The target was a DUF2922 family protein from Enterococcus, possibly a single domain of it, and the binder was a nanobody.

Target sequence: MTKLVAIFKTSEGKSHSWSYANPDTTKQPSEVKGLLERFAGLKLFKKDNVVLFDTVESAEYVETIETPIF

Starting nanobody: QLQLVESGGGLVQAGGSMRLSCAASGTLEDYVVGWHRQAPGKQRELVAKIFLDIEEYDDSVKGRFTISRDNTKNTVYLQMNSLKVEDTAVYYCAARSVSNPRIRYWGQGTQVTVSS

Predicted structure:
Amino acid sequence: MTKLVAIFKTSEGKSHSWSYANPDTTKQPSEVKGLLERFAGLKLFKKDNVVLFDTVESAEYVETIETPIF
Amino acid sequence: QLQLVESGGGLVQAGGSMRLSCAASGTLEDYVVGWHRQAPGKQRELVAKIFLDIEEYDDSVKGRFTISRDNTKNTVYLQMNSLKVEDTAVYYCAARSVSNPRIRYWGQGTQVTVSS
Repeated sequence: MTKLVAIFKTSEGKSHSWSYANPDTTKQPSEVKGLLERFAGLKLFKKDNVVLFDTVESAEYVETIETPIF
Repeated sequence: QLQLVESGGGLVQAGGSMRLSCAASGTLEDYVVGWHRQAPGKQRELVAKIFLDIEEYDDSVKGRFTISRDNTKNTVYLQMNSLKVEDTAVYYCAARSVSNPRIRYWGQGTQVTVSS
């Protein structure tokens, strides 16, 4: 199982982690970075005048592998 | 060129539930997908939107409606619970490109009718 994990800052400067299961892993890293940066640039999601996804700090794929012993 | 096809609308009694589907012809990861509705004589209004799994709802439906997505089927859903007569409308799925926000696609709409 693969998740896309990103750290965003709000417009108040607070960091928060966001993760997304089963992302399209055929994209190049630069394409993923560009998408997340453009998303944050649009400022589409707000609560009480605070932009929730104001800037993206980092992103990574996290893969979980379960290998049975028996 | 992304195509969107809504389904799942129909007649339902007040208090009932219904799930709408928006099937896309390609991946929706690059898009903010929204459900909009237009009641007779009213302007079209945003009901809910989702980017990846980040969700936002209009206050009139919060707690009753849930937007979700299934990436394996390129499909976005609207689960509507505790339906009211005022939820009667044509429901449209829309997708707006994050990479080029001027690009926006609409489905043809599905009628939802809530009877008392």

The target site combined strand residues Trp18, Ser19 and Tyr20, helical residues Leu35, Arg38, Phe39 and Leu42, and loop residues Asp24, Lys27, Leu44, Phe45, Lys46 and Phe53. All structures and binding effects described here came from calculation, not experiment. Nanobody residues are numbered sequentially, rather than by an antibody scheme.

Each variant was made from the best design so far, called the baseline, and compared with it. The starting nanobody could not be placed reliably on the target, so its contacts were unknown.

The first variant, I54P+P101Q, put a proline into the binder's CDR2 loop and removed one from CDR3. Predicted affinity fell, and the binding geometry stayed uncertain. Proline restricts the backbone, so either change might have altered a loop's shape, but their effects could not be separated.

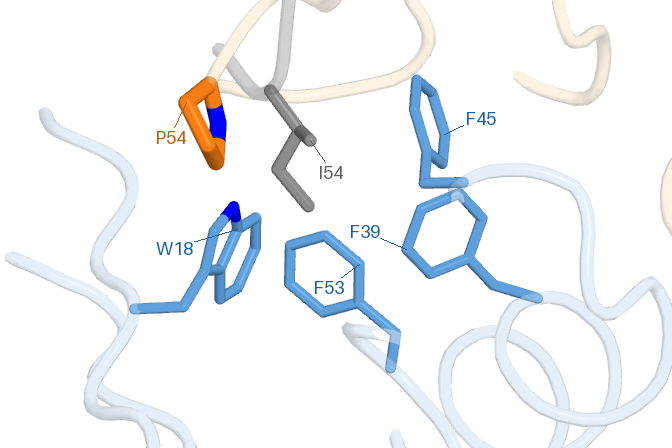
The I54P change, with the old side chain in gray, the new one in orange, and target Trp18, Phe39, Phe45 and Phe53 in blue. In every panel, a dashed line is a polar contact in that particular model; the text counts only contacts that most of the models share.

E56W exchanged the acidic Glu56 of CDR2 for a large aromatic residue. Predicted affinity was essentially unchanged, and the baseline was retained. The added hydrophobic surface did not settle the nanobody into a definite position.

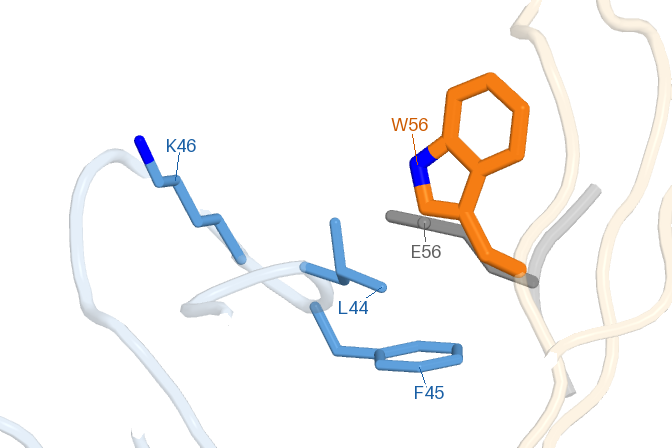
E56W beside target Leu44, Phe45 and Lys46.

L52I moved the branch point of the binder's Leu52, also in CDR2, closer to the backbone. The calculation disfavored it. There were no dependable contacts to explain the result.

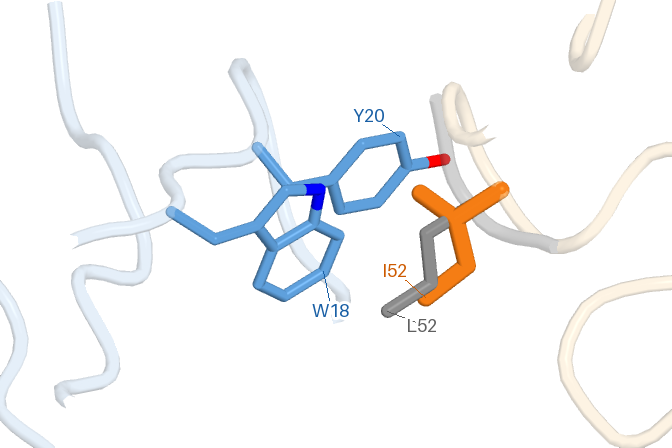
L52I with target Trp18 and Tyr20.

At the neighboring position, F51L replaced an aromatic ring with a smaller aliphatic group. This variant underperformed in silico. Lost packing surface was a possible cause, although the complex remained too uncertain to tell.

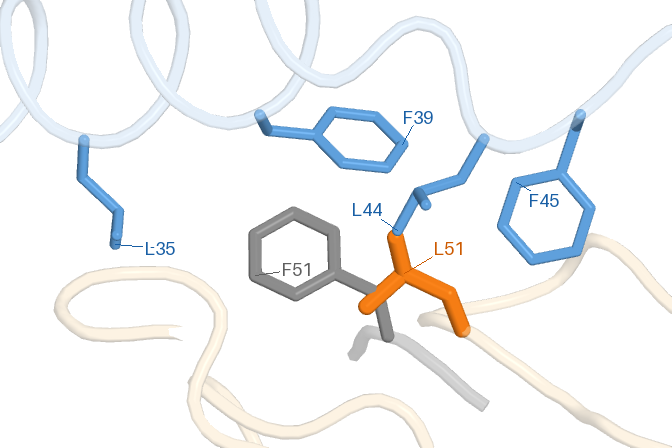
F51L with target Leu35, Phe39, Leu44 and Phe45.

L52V shortened the binder's Leu52 by one carbon. Predicted affinity decreased, again without a reliable placement. Valine and isoleucine both branch at the beta carbon, which suggested that this position was better suited to the shape of leucine.

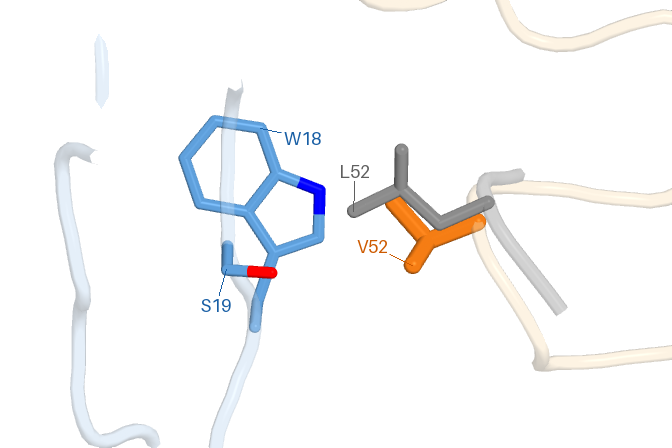
L52V near target Trp18 and Ser19, with the old binder laid onto the new pose.

F51M substituted flexible methionine for the binder's Phe51. The change was predicted to be harmful, and the interface stayed unresolved. Together with F51L, it hinted that hydrophobicity alone could not replace the ring.

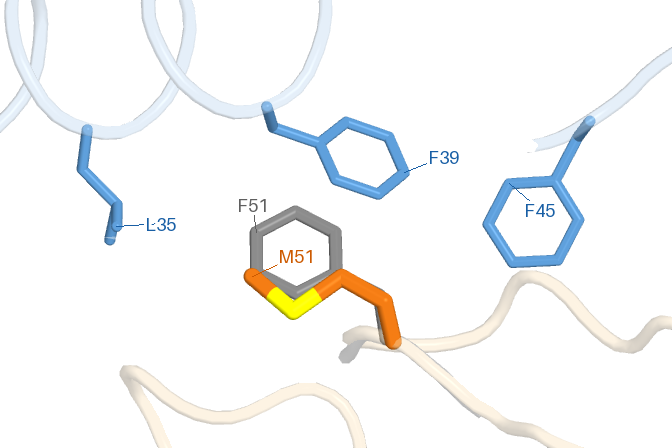
F51M with target Leu35, Phe39 and Phe45.

D53N removed the charge from Asp53 in CDR2 while nearly preserving its shape. Predicted affinity rose sharply, and this variant became the baseline. The nanobody now adopted a well-defined position, with Asn53 lying against target Trp18 and Tyr20 and hydrogen bonding to Trp18 and the backbone of Ser19. An amide can donate hydrogen bonds as well as accept them, and costs less to bury than a carboxylate, which probably suited this aromatic strand.

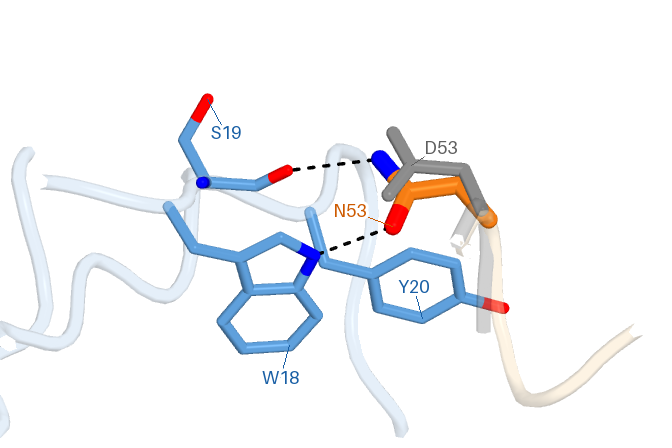
D53N beside target Trp18, Ser19 and Tyr20.

E29D shortened Glu29 in CDR1, whose negative charge lay close to that of target Asp24. The calculation favored the change, and it was carried forward. Asp29 only grazed target Tyr20, Asp24 and Leu35, while binder Arg69 gained a hydrogen bond to Tyr20. The shorter side chain may have eased repulsion or allowed a better fit nearby, though the like charges remained neighbors.

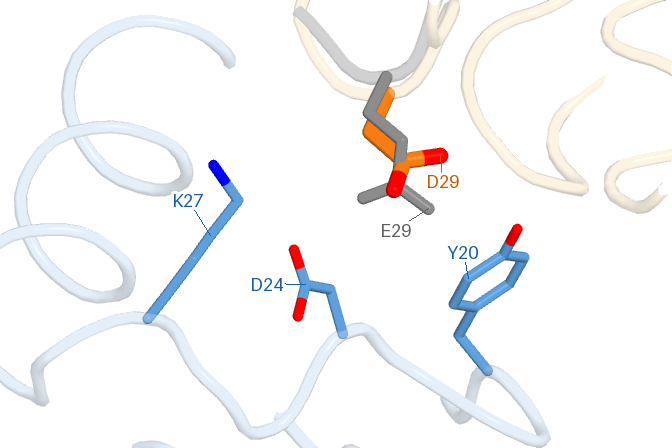
E29D with target Tyr20, Asp24 and Lys27.

V98F enlarged Val98 of CDR3, which nestled among target Leu35, Arg38, Phe39 and Leu42. Predicted affinity fell steeply, and the nanobody could no longer be placed with confidence. A space that accommodated valine against these helical residues was probably too small for a phenyl ring.

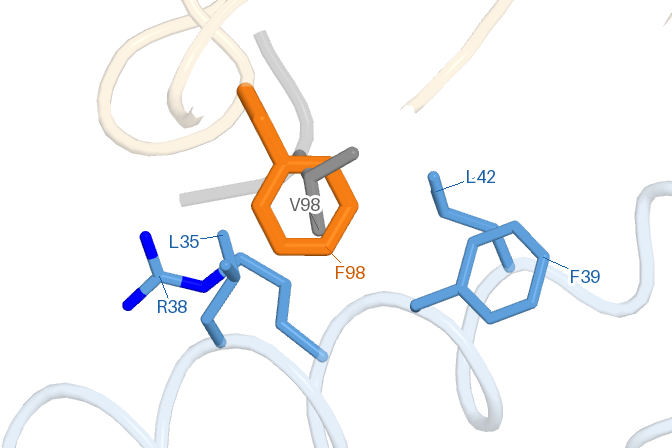
V98F with target Leu35, Arg38, Phe39 and Leu42.

R96L+S99P altered two CDR3 residues with only marginal contacts, Arg96 with target Leu42 and Leu44, and Ser99 with target Leu35 and Arg38. Predicted affinity increased, and both changes entered the baseline. Leu96 remained peripheral, whereas Pro99 rested against Leu35. Binder Asp30 also gained contact with Leu35 and a salt bridge to target Lys27, and binder Val32 met target Phe45. A stiffer loop or the removal of a charge near leucines could have helped, but neither change was tested alone.

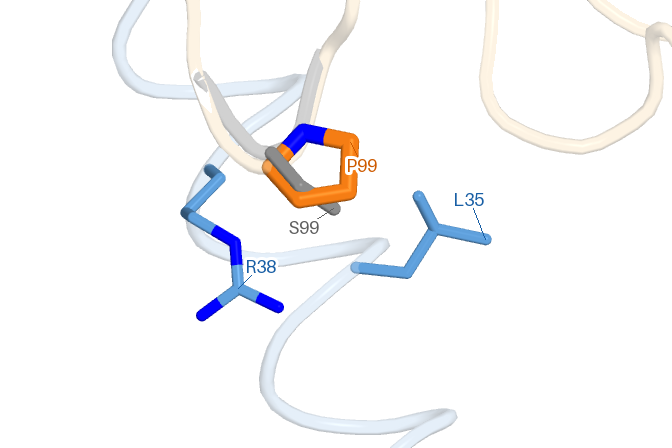
S99P beside target Leu35 and Arg38.

V32F introduced a ring at Val32 of CDR1, which lay against target Leu44 and Phe45. The variant underperformed the baseline in silico. Phe32 kept those partners, but binder Lys49 lost its packing with Leu44, as did binder Asn53 with target Trp18. The extra bulk appeared to disturb the fit elsewhere.

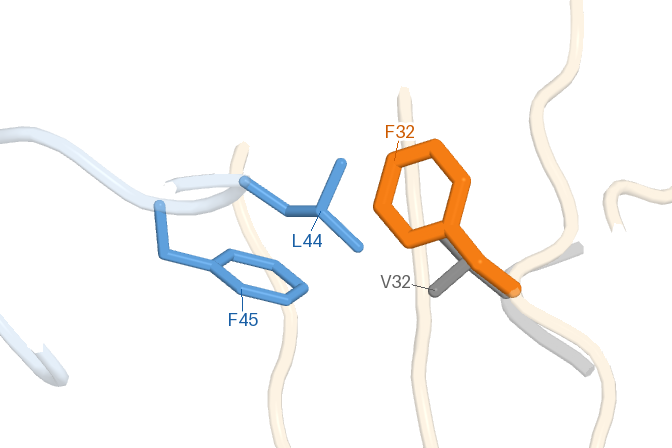
V32F with target Leu44 and Phe45.

D30E lengthened the binder's Asp30, which paired with target Lys27 and leaned on Leu35. It was predicted to be harmless but offered no clear gain, so Asp30 stayed. Glu30 preserved both the salt bridge and the packing, suggesting that either acid could reach these partners.

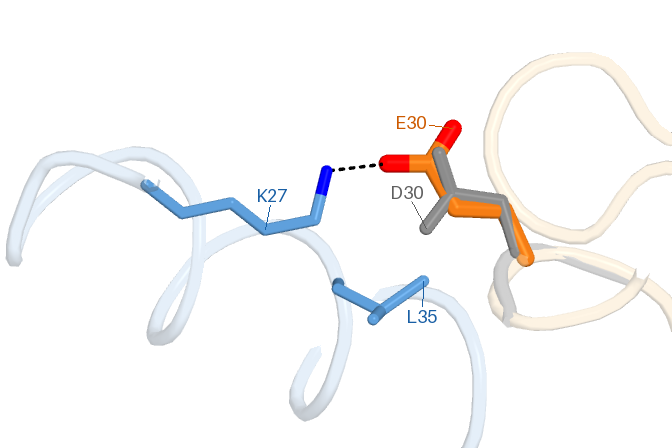
D30E with target Lys27 and Leu35.

N53G removed the side chain of binder Asn53, the residue engaging target Trp18, Ser19 and Tyr20. The calculation strongly disfavored this variant. Gly53 made only glancing contact with Tyr20, and a new contact between binder Val32 and target Phe39 did not compensate. This suggested that D53N had supplied useful hydrogen bonds and packing beyond simply removing a charge.

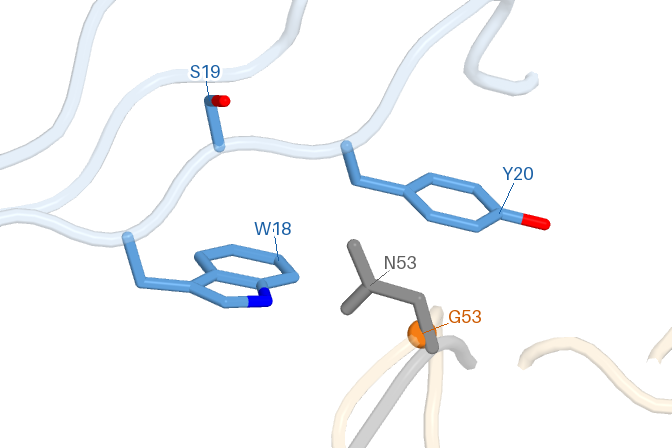
N53G beside target Trp18, Ser19 and Tyr20.

V32Y placed tyrosine where binder Val32 touched target Leu44 and Phe45. A large decrease in predicted affinity followed. Tyr32 retained only Leu44, and binder Lys49 no longer packed against that residue. As with phenylalanine, crowding was a likely cause, perhaps aggravated by a polar hydroxyl in hydrophobic surroundings.

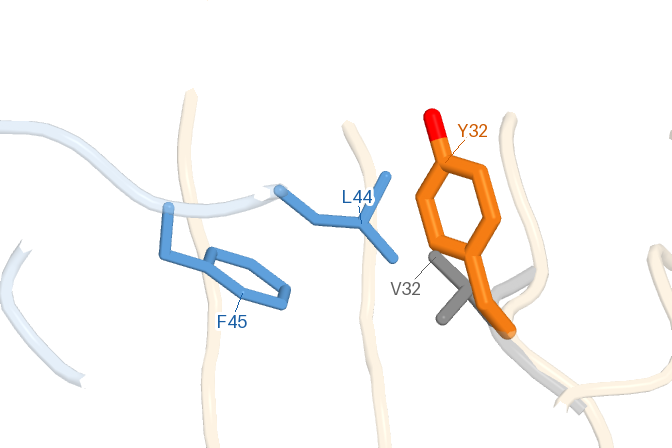
V32Y with target Leu44 and Phe45.

F51T put a small polar residue in place of binder Phe51, which in this baseline sat against target Leu35, Phe39 and Phe45. The change was predicted to be very harmful, and the complex lost its defined geometry. Leucine and methionine had also been disfavored in the starting design, so a broad aromatic ring probably served best to span this hydrophobic patch.

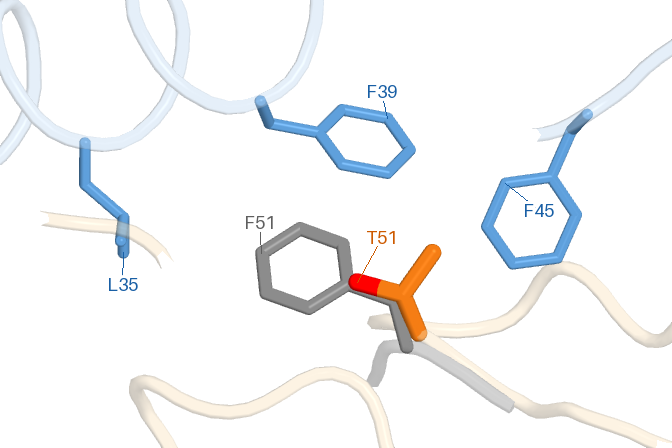
F51T near target Leu35, Phe39 and Phe45, with the variant laid onto the earlier design's pose.

E55L made a hydrophobic residue of Glu55 in CDR2, which only brushed target Phe45. Predicted affinity held about level, and the change was not adopted. Leu55 engaged Phe45 no more closely, so the position seemed too peripheral for this difference in chemistry to matter.

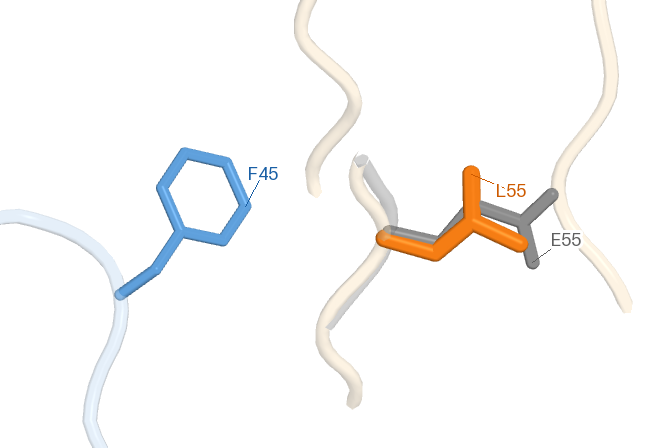
E55L beside target Phe45.

E56R+P99S reversed the charge of binder Glu56 and restored serine at position 99. Glu56 had contacted target Phe45 and hydrogen bonded to the backbone of Lys46, while Pro99 had rested on target Leu35. The pair was disfavored by the calculation. Arg56 kept the Phe45 contact without the hydrogen bond, and Ser99 merely skimmed target Arg38. Packing was also lost between binder Asp30 and Leu35, and between binder Lys49 and target Leu44. Either change, or both, could have been responsible.

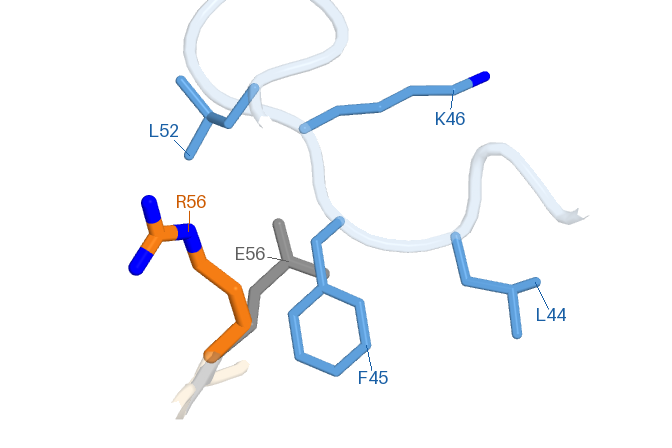
E56R with the target's Leu44, Phe45, Lys46 and Leu52.

K49T shortened Lys49 of CDR2, which lay along target Leu44 and Phe45 and hydrogen bonded to the Leu44 backbone. Predicted affinity fell greatly. Thr49 scarcely reached Phe45, binder Val32 lost its packing there, and binder Glu56 lost its bond to the backbone of target Lys46. Lysine probably suited this loop because its long hydrocarbon stem could cover nonpolar groups while its amine reached the backbone.

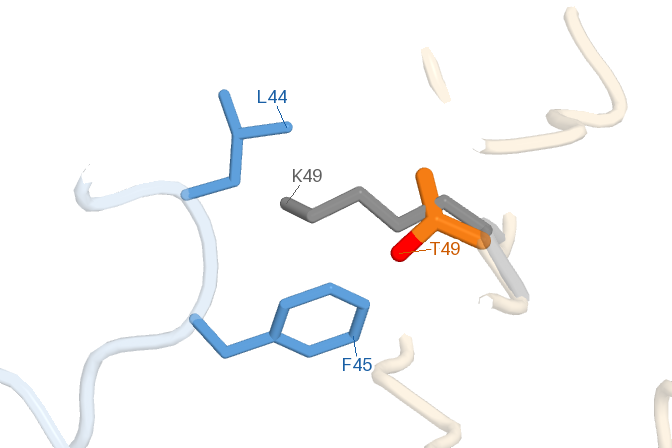
K49T with target Leu44 and Phe45.

The best design overall carried E29D+D53N+R96L+S99P. It far outperformed the starting nanobody in silico and had a confidently modelled interface.

Final nanobody: QLQLVESGGGLVQAGGSMRLSCAASGTLDDYVVGWHRQAPGKQRELVAKIFLNIEEYDDSVKGRFTISRDNTKNTVYLQMNSLKVEDTAVYYCAALSVPNPRIRYWGQGTQVTVSS

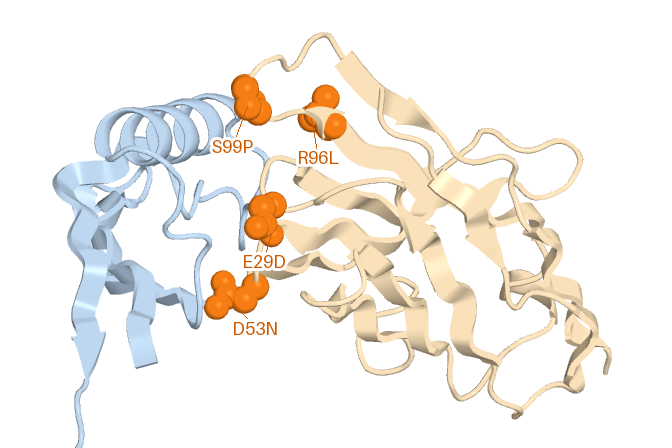
The whole final complex, with the target in pale blue, the binder in pale orange, and side chains that differ from the start as orange spheres.

The predictions favored a binder that covered the target's hydrophobic surface with closely fitted side chains. This meant an aromatic Phe51 against target Leu35, Phe39 and Phe45, a compact Val32 against target Leu44 and Phe45, and a compact Val98 among the helical residues. In the final model, binder Leu52 covered target Trp18 and Tyr20, and binder Ile54 contacted target Trp18, Phe39, Phe45 and Phe53. Binder Pro99 and Pro101 met target Leu35 and Leu42, respectively, although the individual contributions of Ile54 and these prolines were never isolated.

Among polar residues, the calculations most clearly favored a neutral amide at binder position 53, bonding to the target strand, and a long lysine at 49, reaching the backbone of the target loop. Either acid at binder position 30 paired with target Lys27, the shorter acid was preferred at 29, and position 55 tolerated leucine. The changes to avoid, by these predictions, were aromatic bulk at 32 or 98, loss of the ring at 51, beta branching at 52, aspartate or glycine at 53, and a short side chain such as threonine at 49.